A methionine on a strand of the target, the TonB family C-terminal domain, lay at the site chosen for an 84-residue minibinder, with a proline and a valine close by. Every structure and binding effect described here was computed, and however plausible, none was measured.

Target sequence: MPRNNTASRIPGESRVKGHLNRFKRYPADARKRARSGISVVTFTVNAAGEVIGSSLTSSSGTRSLDREAIEVLERARPLPSPPTERLKGGIYSVMMPISFDLTELSRS

Starting binder: SENEEIFKYIMNLYDKRGKEDREELKRLIREAKRLLKEGDPDGYDINLINWLNRKEEKVSKGEISKRDVRDFAYVYIFVLELAQ

Co-folded model of the target and the binder:
Amino acid sequence: MPRNNTASRIPGESRVKGHLNRFKRYPADARKRARSGISVVTFTVNAAGEVIGSSLTSSSGTRSLDREAIEVLERARPLPSPPTERLKGGIYSVMMPISFDLTELSRS
Amino acid sequence: SENEEIFKYIMNLYDKRGKEDREELKRLIREAKRLLKEGDPDGYDINLINWLNRKEEKVSKGEISKRDVRDFAYVYIFVLELAQ
């Protein structure tokens, strides 16, 4: 029978998103002004989990949130290795929403 | 492209803003939550689940904004990529 681990295997994008969430910081100015939103980033990763290019696909409306969405990619290096089957010429491209929610700041 | 067609479809639901369009938007939000939970069984992205819950409620109240729908369109496309 198909193994549950195949059906329950976390896709590469989910592993990357979970990894980035651990390194994501809420910018102090955005926190003070109660700014929240979603920055959509597109980035490329090689087989080693290195980010080789990145860009902002959609702005959250707040420059500091958008800057953090890009900067977290560098701070969190190396990223979890992408699934081998997703590599095209050794490169995996990801479009990812990075969410900034004020409720993540109330837990401390 | 398929992603552009999906994006346009979702934005059109906002533009029309009929009762059936709101129900369809809610259905897509629920589908996105289901697929996200399946693709993230350990719950690493609870913020996105919470965001989707809030947007579904806004749709029900007739308070969904154009930015909300645009952001949801990108989220939906991402979640479809997870399901592959």

In the starting model, the binder's helix 4 lay across that methionine, target Met95, and its neighbours. Helix 3 faced target Ile38, Asp101 and Glu104, while the preceding loop met the target helix carrying Ser14 and Lys17. All mutations were in the binder, and each variant was compared with the parent sequence, meaning the best design at that point.

## Tyr74Ser

With Tyr74Ser, the binder was far less likely to bind, by the model. The helix 4 tyrosine had covered target Val40, Thr57, Ser58 and Met95. Serine was probably too small to replace it, and no reliable binding arrangement emerged.

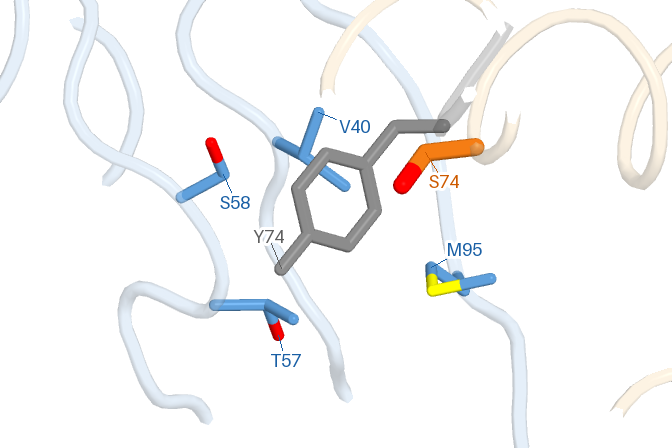
Tyr74Ser is shown with the old side chain in gray, the new in orange, and target Val40, Thr57, Ser58 and Met95 in blue. Here and below, any dashes link polar atoms that lie close in one sampled model; some don't hold up in repeat predictions, and the text doesn't count them.

## Val75Tyr

Val75Tyr made the modelled interface deteriorate sharply. The helix 4 valine had rested against target Pro97, whereas the variant could not be placed with confidence. A large ring may not have fitted the space.

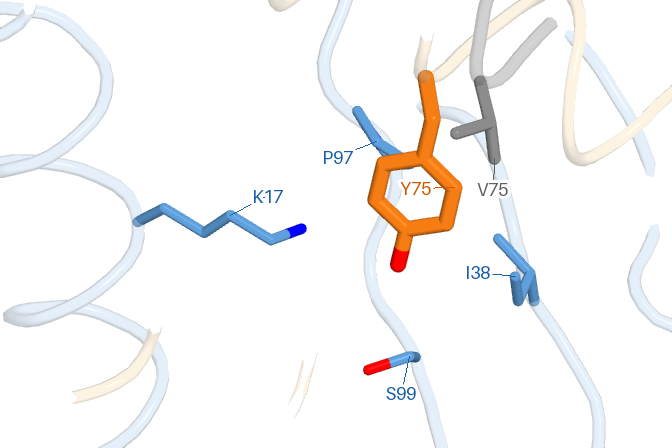
Val75Tyr is shown with target Lys17, Ile38, Pro97 and Ser99.

## Val75Glu

Val75Glu left the design far less likely to bind, by the model. Glutamate kept the contact with target Pro97, reached Ile38 and formed a salt bridge with Lys17, but hydrogen bonds to target Ser14 and Glu104 disappeared elsewhere. Burying a charge beside hydrophobic residues probably cost more than the bridge returned.

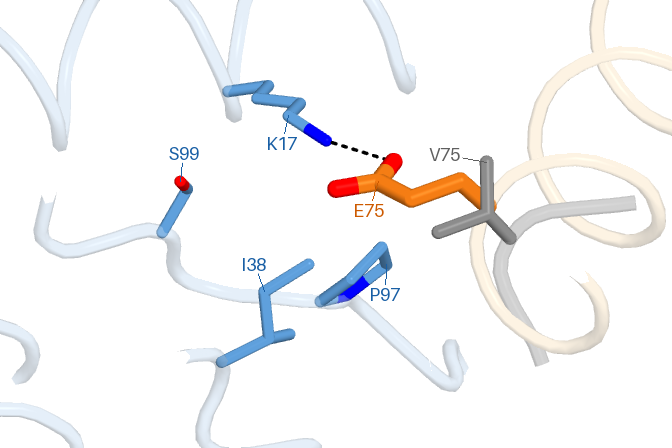
Val75Glu appears beside target Lys17, Ile38, Pro97 and Ser99.

## Leu82Ile

After Leu82Ile, the modelled interface was about as good as before, and the parent sequence stayed. Near the end of helix 4, leucine had touched target Pro11, Glu13 and Ser14. Isoleucine reached only Glu13, suggesting some tolerance at this edge.

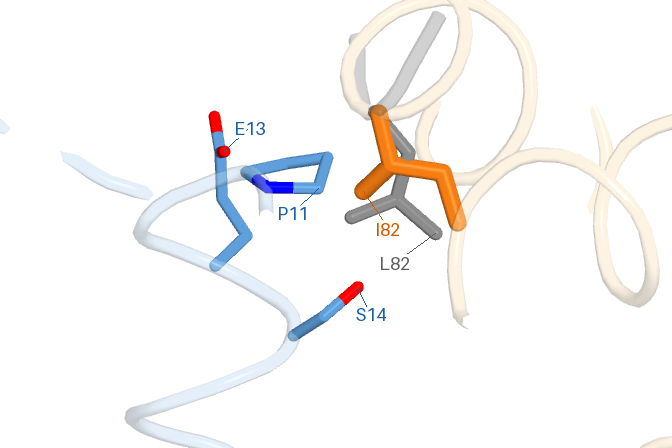
Leu82Ile is drawn with target Pro11, Glu13 and Ser14.

## Asp40His+Asp42Met+Phe78Leu

The modelled interface deteriorated severely with Asp40His+Asp42Met+Phe78Leu. In the binder's loop, Asp40 had hydrogen-bonded to target Ser14 and Asp42 had grazed target Ile10. Phe78 on helix 4 had spanned target Glu13, Lys17, Met95, Met96 and Pro97. The variant had no dependable placement, and no single mutation could be blamed.

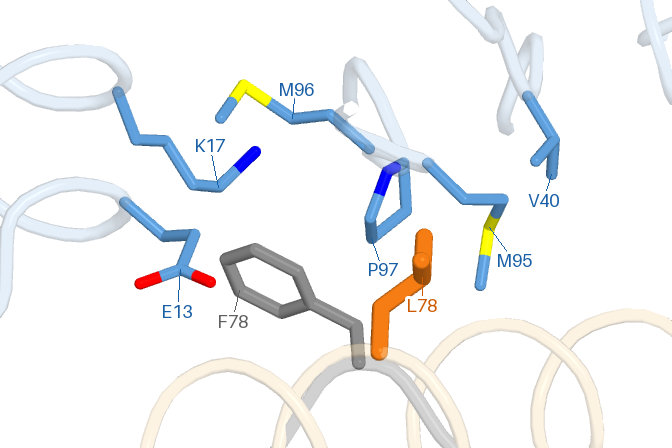
Phe78Leu is overlaid on the earlier pose, among target Glu13, Lys17, Val40, Met95, Met96 and Pro97.

## Tyr74Phe

Tyr74Phe left the modelled interface essentially unchanged and was not carried forward. Phenylalanine covered the same target residues as tyrosine, suggesting that the ring mattered more than the hydroxyl.

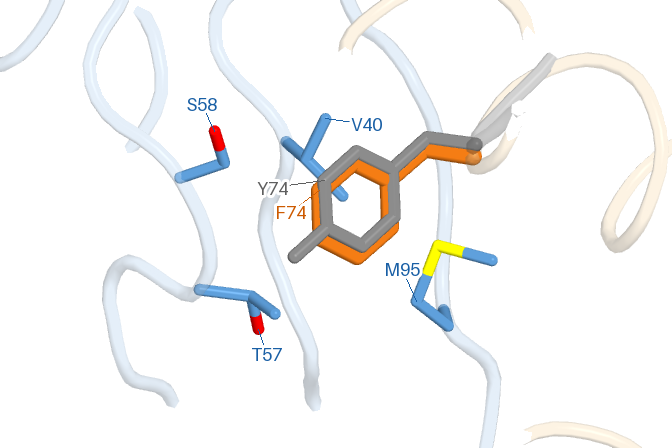
Tyr74Phe appears with target Val40, Thr57, Ser58 and Met95.

## Phe78Val

By the model, Phe78Val made binding far less likely. No convincing complex remained, probably because valine could not fill the space that the ring had occupied between the target's helix and its Met95 strand.

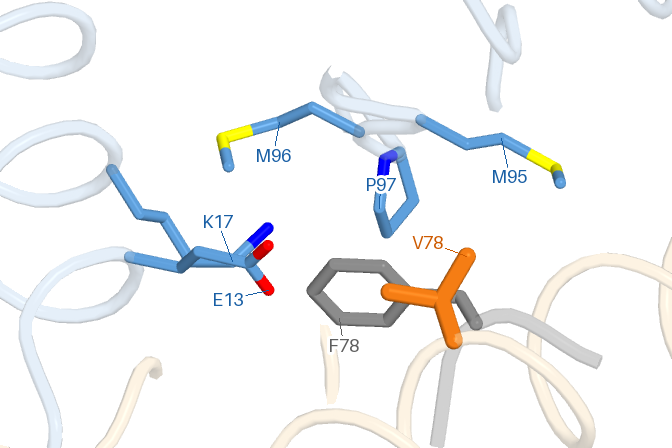
Phe78Val is shown with target Glu13, Lys17, Met95, Met96 and Pro97.

## Gln84Trp

With Gln84Trp, the modelled interface deteriorated. The terminal glutamine had only brushed target Arg86. Tryptophan lodged among target residues including Val16, Pro80, Pro82 and Tyr92 and made hydrogen bonds to the target backbone. However, the binder shifted and lost contacts with target Ser14, Ile38 and Ser59, which may have outweighed the new packing.

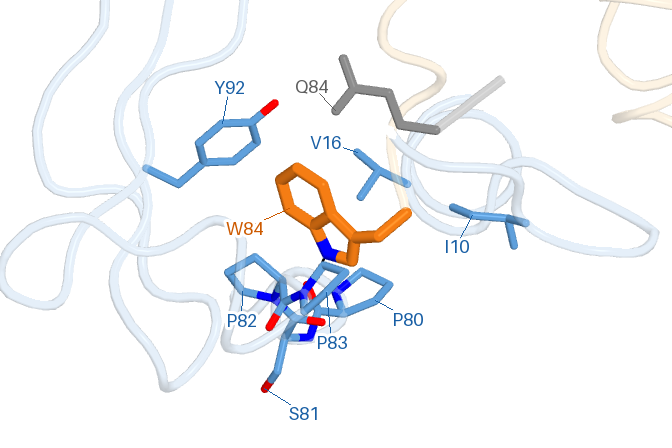
Gln84Trp is shown with the old binder overlaid on the new pose, near target Ile10, Val16, Pro80, Ser81, Pro82, Pro83 and Tyr92.

## Tyr74His

Tyr74His was far less likely to bind, by the model. Histidine retained target Val40 but lost Thr57, Ser58 and Met95. Its smaller, more polar ring was apparently a poor cover for this partly hydrophobic patch.

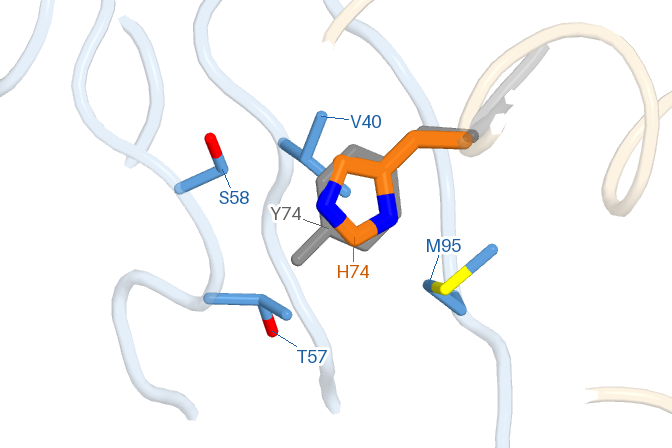
Tyr74His is drawn with target Val40, Thr57, Ser58 and Met95.

## Trp51Ile

Trp51Ile improved the modelled interface and entered the parent sequence. On helix 3, tryptophan had leaned on target Ile38; isoleucine touched both Ile38 and Asp101. Binder Asp45 gained a hydrogen bond to target Ser99 and binder Asn47 met target Asp101, although contacts with target Ser14, Gly18 and Ser60 were lost. The compact side chain may have let helix 3 settle better against the target.

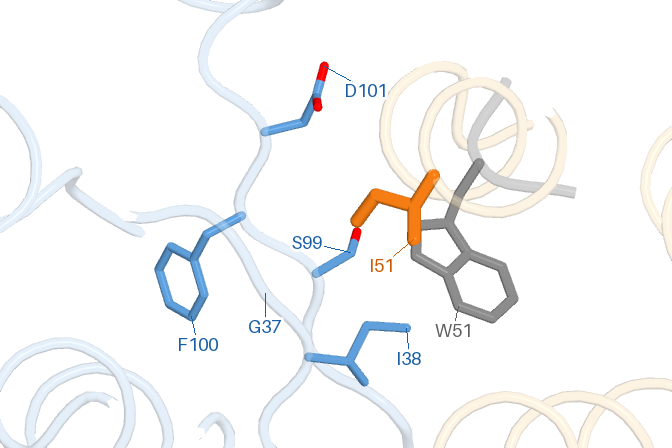
Trp51Ile appears with target Gly37, Ile38, Ser99, Phe100 and Asp101.

## Arg54Glu

Arg54Glu made the design less likely to bind than the new parent sequence, by the model. The helix 3 arginine had formed a salt bridge with target Asp101, while glutamate found no lasting partner. Reversing the charge probably removed a useful attraction, and a new hydrogen bond from binder Asn50 to that aspartate did not make up for it.

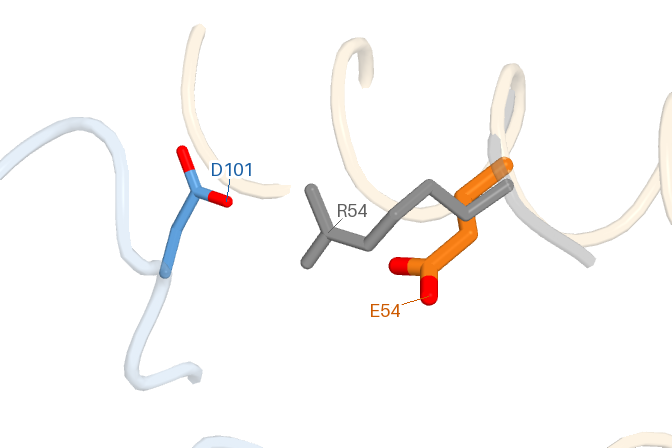
Arg54Glu is shown with target Asp101.

## Tyr74Asn

Tyr74Asn caused a large deterioration in the modelled interface. Like histidine, asparagine reached only target Val40, again suggesting that this patch needed a broad, mostly nonpolar ring.

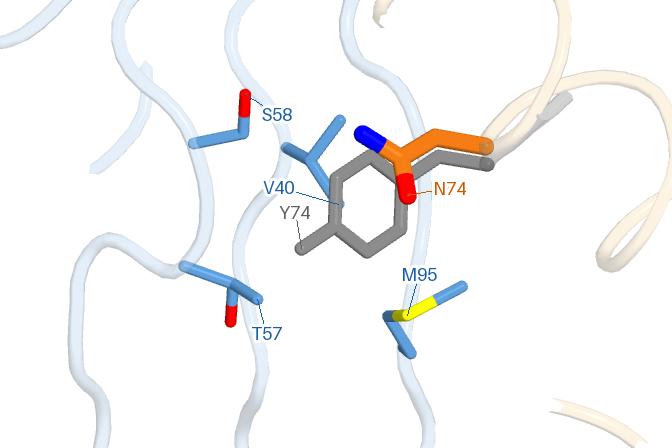
Tyr74Asn appears beside target Val40, Thr57, Ser58 and Met95.

## Asp45Glu+Asn47Thr+Leu82Arg

Together, Asp45Glu+Asn47Thr+Leu82Arg made binding far less likely, by the model. The loop aspartate had hydrogen-bonded to target Asn21 and Ser99, the helix 3 asparagine had engaged target Asp101 and Glu104, and the leucine had lain against target Glu13 and Ser14. The variant yielded no trustworthy arrangement, and the effects of the mutations could not be separated.

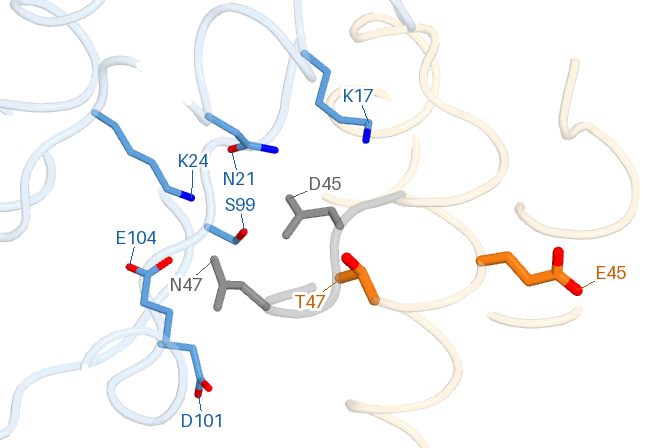
Asp45Glu+Asn47Thr is overlaid on the earlier pose, with target Lys17, Asn21, Lys24, Ser99, Asp101 and Glu104.

## Val75Ile

Val75Ile was about as likely to bind as the parent sequence, by the model, and was not kept. Isoleucine held the contact with target Pro97 and added Ile38. The position seemed to accept a slightly larger aliphatic side chain without benefiting from it.

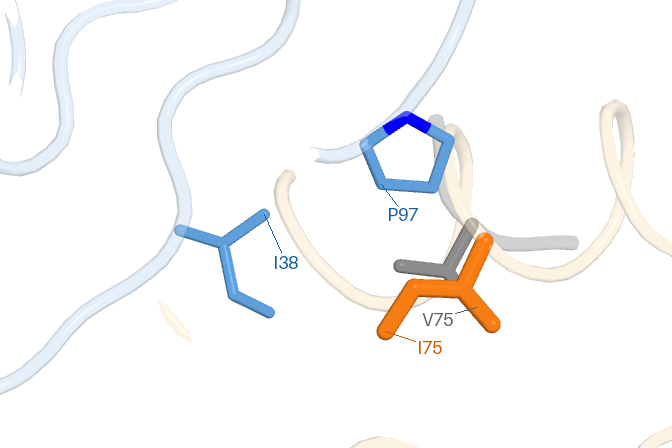
Val75Ile is drawn with target Ile38 and Pro97.

## Asn50Leu

With Asn50Leu, the modelled interface held level, so the parent sequence stayed. The helix 3 asparagine had skimmed target Asp101 and Thr103, and leucine rested on Thr103. Extra hydrophobic contact apparently offered little at this polar edge.

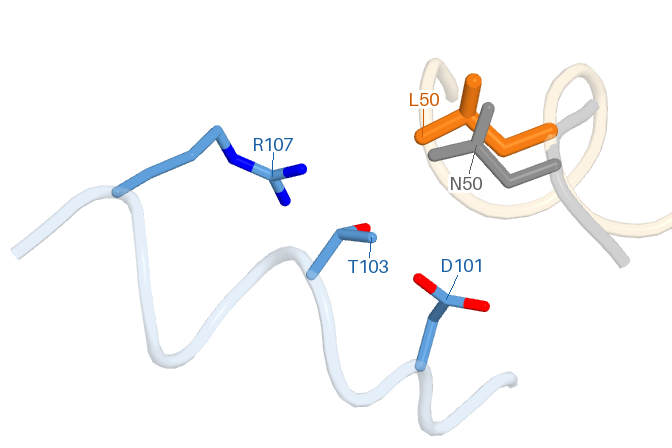
Asn50Leu is shown with target Asp101, Thr103 and Arg107.

## Asp42Trp+Asn50Ser+Arg54Tyr

Under Asp42Trp+Asn50Ser+Arg54Tyr, the modelled interface deteriorated greatly. Binder Asp42 and Asn50 had made little or no contact, whereas binder Arg54 had paired with target Asp101. Losing that salt bridge may have contributed, but the variant could not be reliably positioned, and the other mutations may also have mattered.

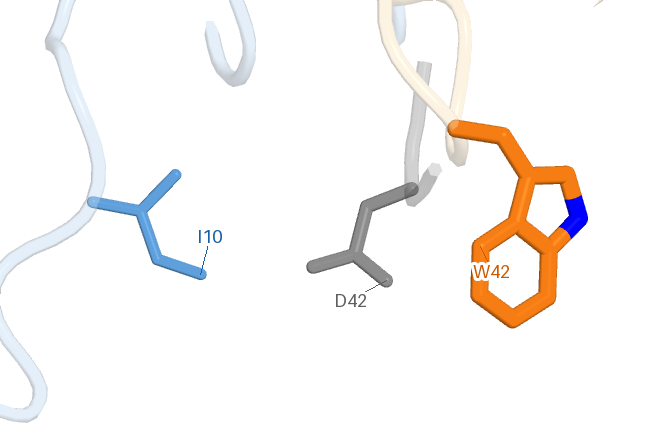
Asp42Trp is overlaid on the earlier pose, near target Ile10.

## Tyr44Phe+Leu48Val+Leu82Phe

The Tyr44Phe+Leu48Val+Leu82Phe variant was less likely to bind, by the model. Loop position 44 lost its faint contact with target Lys17, the shorter valine on helix 3 scarcely reached target Ser99, and position 82 kept target Ser14 but lost Glu13. Contact thinned at every mutated position, so none could be singled out.

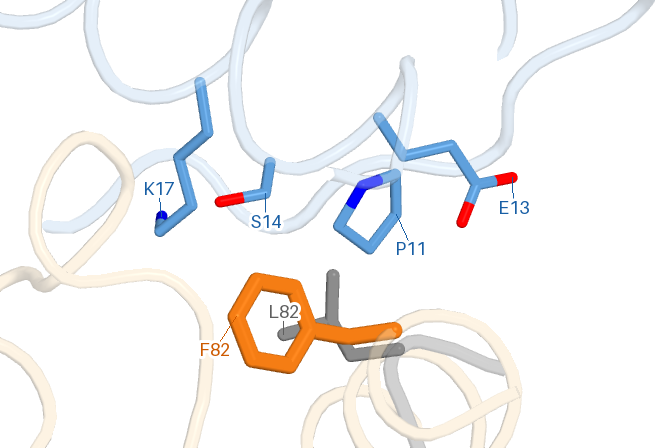
Leu82Phe appears with target Pro11, Glu13, Ser14 and Lys17.

## Ile51Met

After Ile51Met, the modelled interface deteriorated. Methionine still touched target Ile38 but no longer Asp101, and binder Asp45 lost its hydrogen bonds to target Asn21 and Ser99. Like the original tryptophan, the longer side chain may have seated helix 3 less well than isoleucine did.

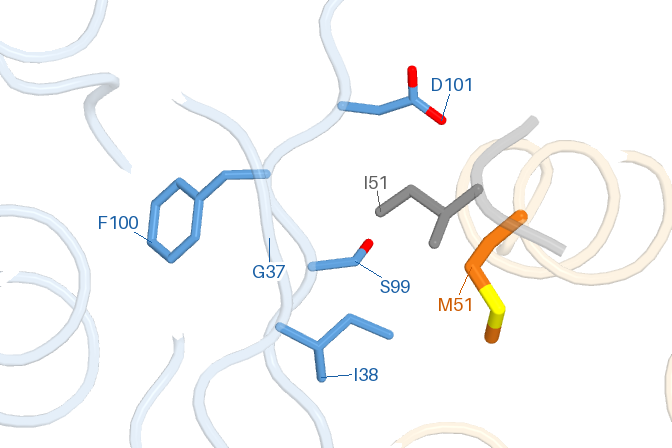
Ile51Met is drawn with target Gly37, Ile38, Ser99, Phe100 and Asp101.

## Glu2Asp+Asn47Gly+Asp71Asn

Glu2Asp+Asn47Gly+Asp71Asn improved the modelled interface, and all three mutations were kept. Position 2, on helix 1, made no lasting target contact before or after. Glycine at 47 gave up the hydrogen bond to target Glu104, while binder Leu48 gained contact with target Ile38 and binder Asn50 bonded to target Asp101.

On helix 4, Asp71 had simply rested against target Ile38. Asparagine hydrogen-bonded to target Ser58 and to the backbone of Ile38 and Ser59. An amide can donate hydrogen bonds where a carboxylate cannot, which was a plausible source of the gain, although no variant tested it alone.

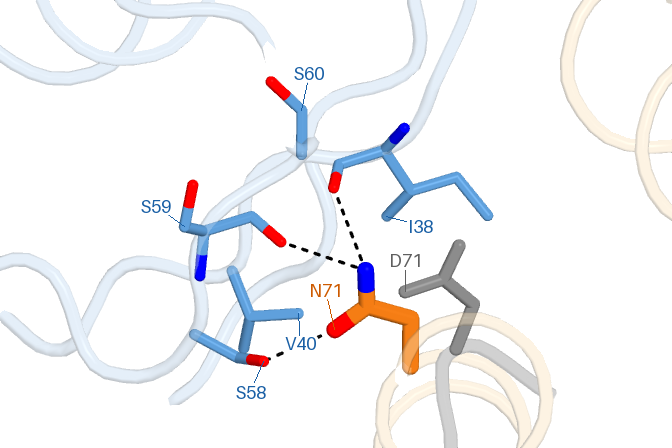
Asp71Asn is shown with target Ile38, Val40, Ser58, Ser59 and Ser60.

## Final design

The best design carried Glu2Asp+Asn47Gly+Trp51Ile+Asp71Asn. By the model, it was far more likely to bind than the starting binder, and its interface was predicted with confidence.

Final binder: SDNEEIFKYIMNLYDKRGKEDREELKRLIREAKRLLKEGDPDGYDIGLINILNRKEEKVSKGEISKRDVRNFAYVYIFVLELAQ

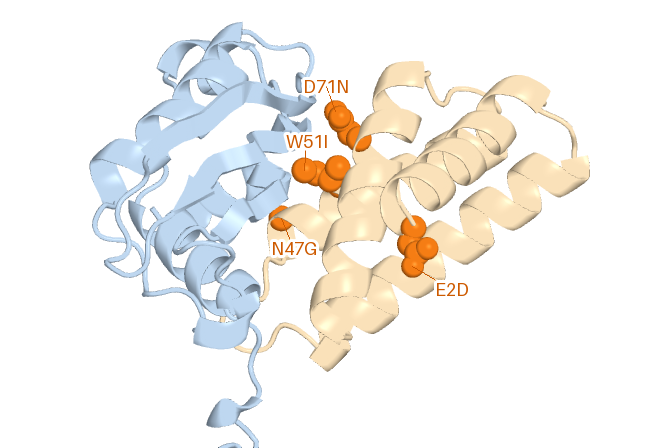
The final complex is shown with the target in pale blue, the binder in pale orange, and the side chains that differ from the start as orange spheres.

## What the predictions favored

The predictions favored two large aromatic rings on binder helix 4: tyrosine or phenylalanine at 74, over target Val40 and Met95, and phenylalanine at 78, between target Lys17 and Pro97. Beside them, position 75 suited valine or isoleucine, and position 82 accepted leucine or isoleucine.

On helix 3, the model preferred isoleucine at 51 to tryptophan or methionine against target Ile38, and arginine at 54 opposite target Asp101. Polar contacts surrounded this core, with binder Asp45 pairing with target Lys17 and binder Asn71 bonding to the target backbone, though Asn71 was favored only as part of a combined change.

The changes to avoid, by the model, were smaller polar side chains at 74, a small side chain at 78, a bulky ring or negative charge at 75, an acid at 54, and a terminal tryptophan, whose extra contacts came with a shift of the binder.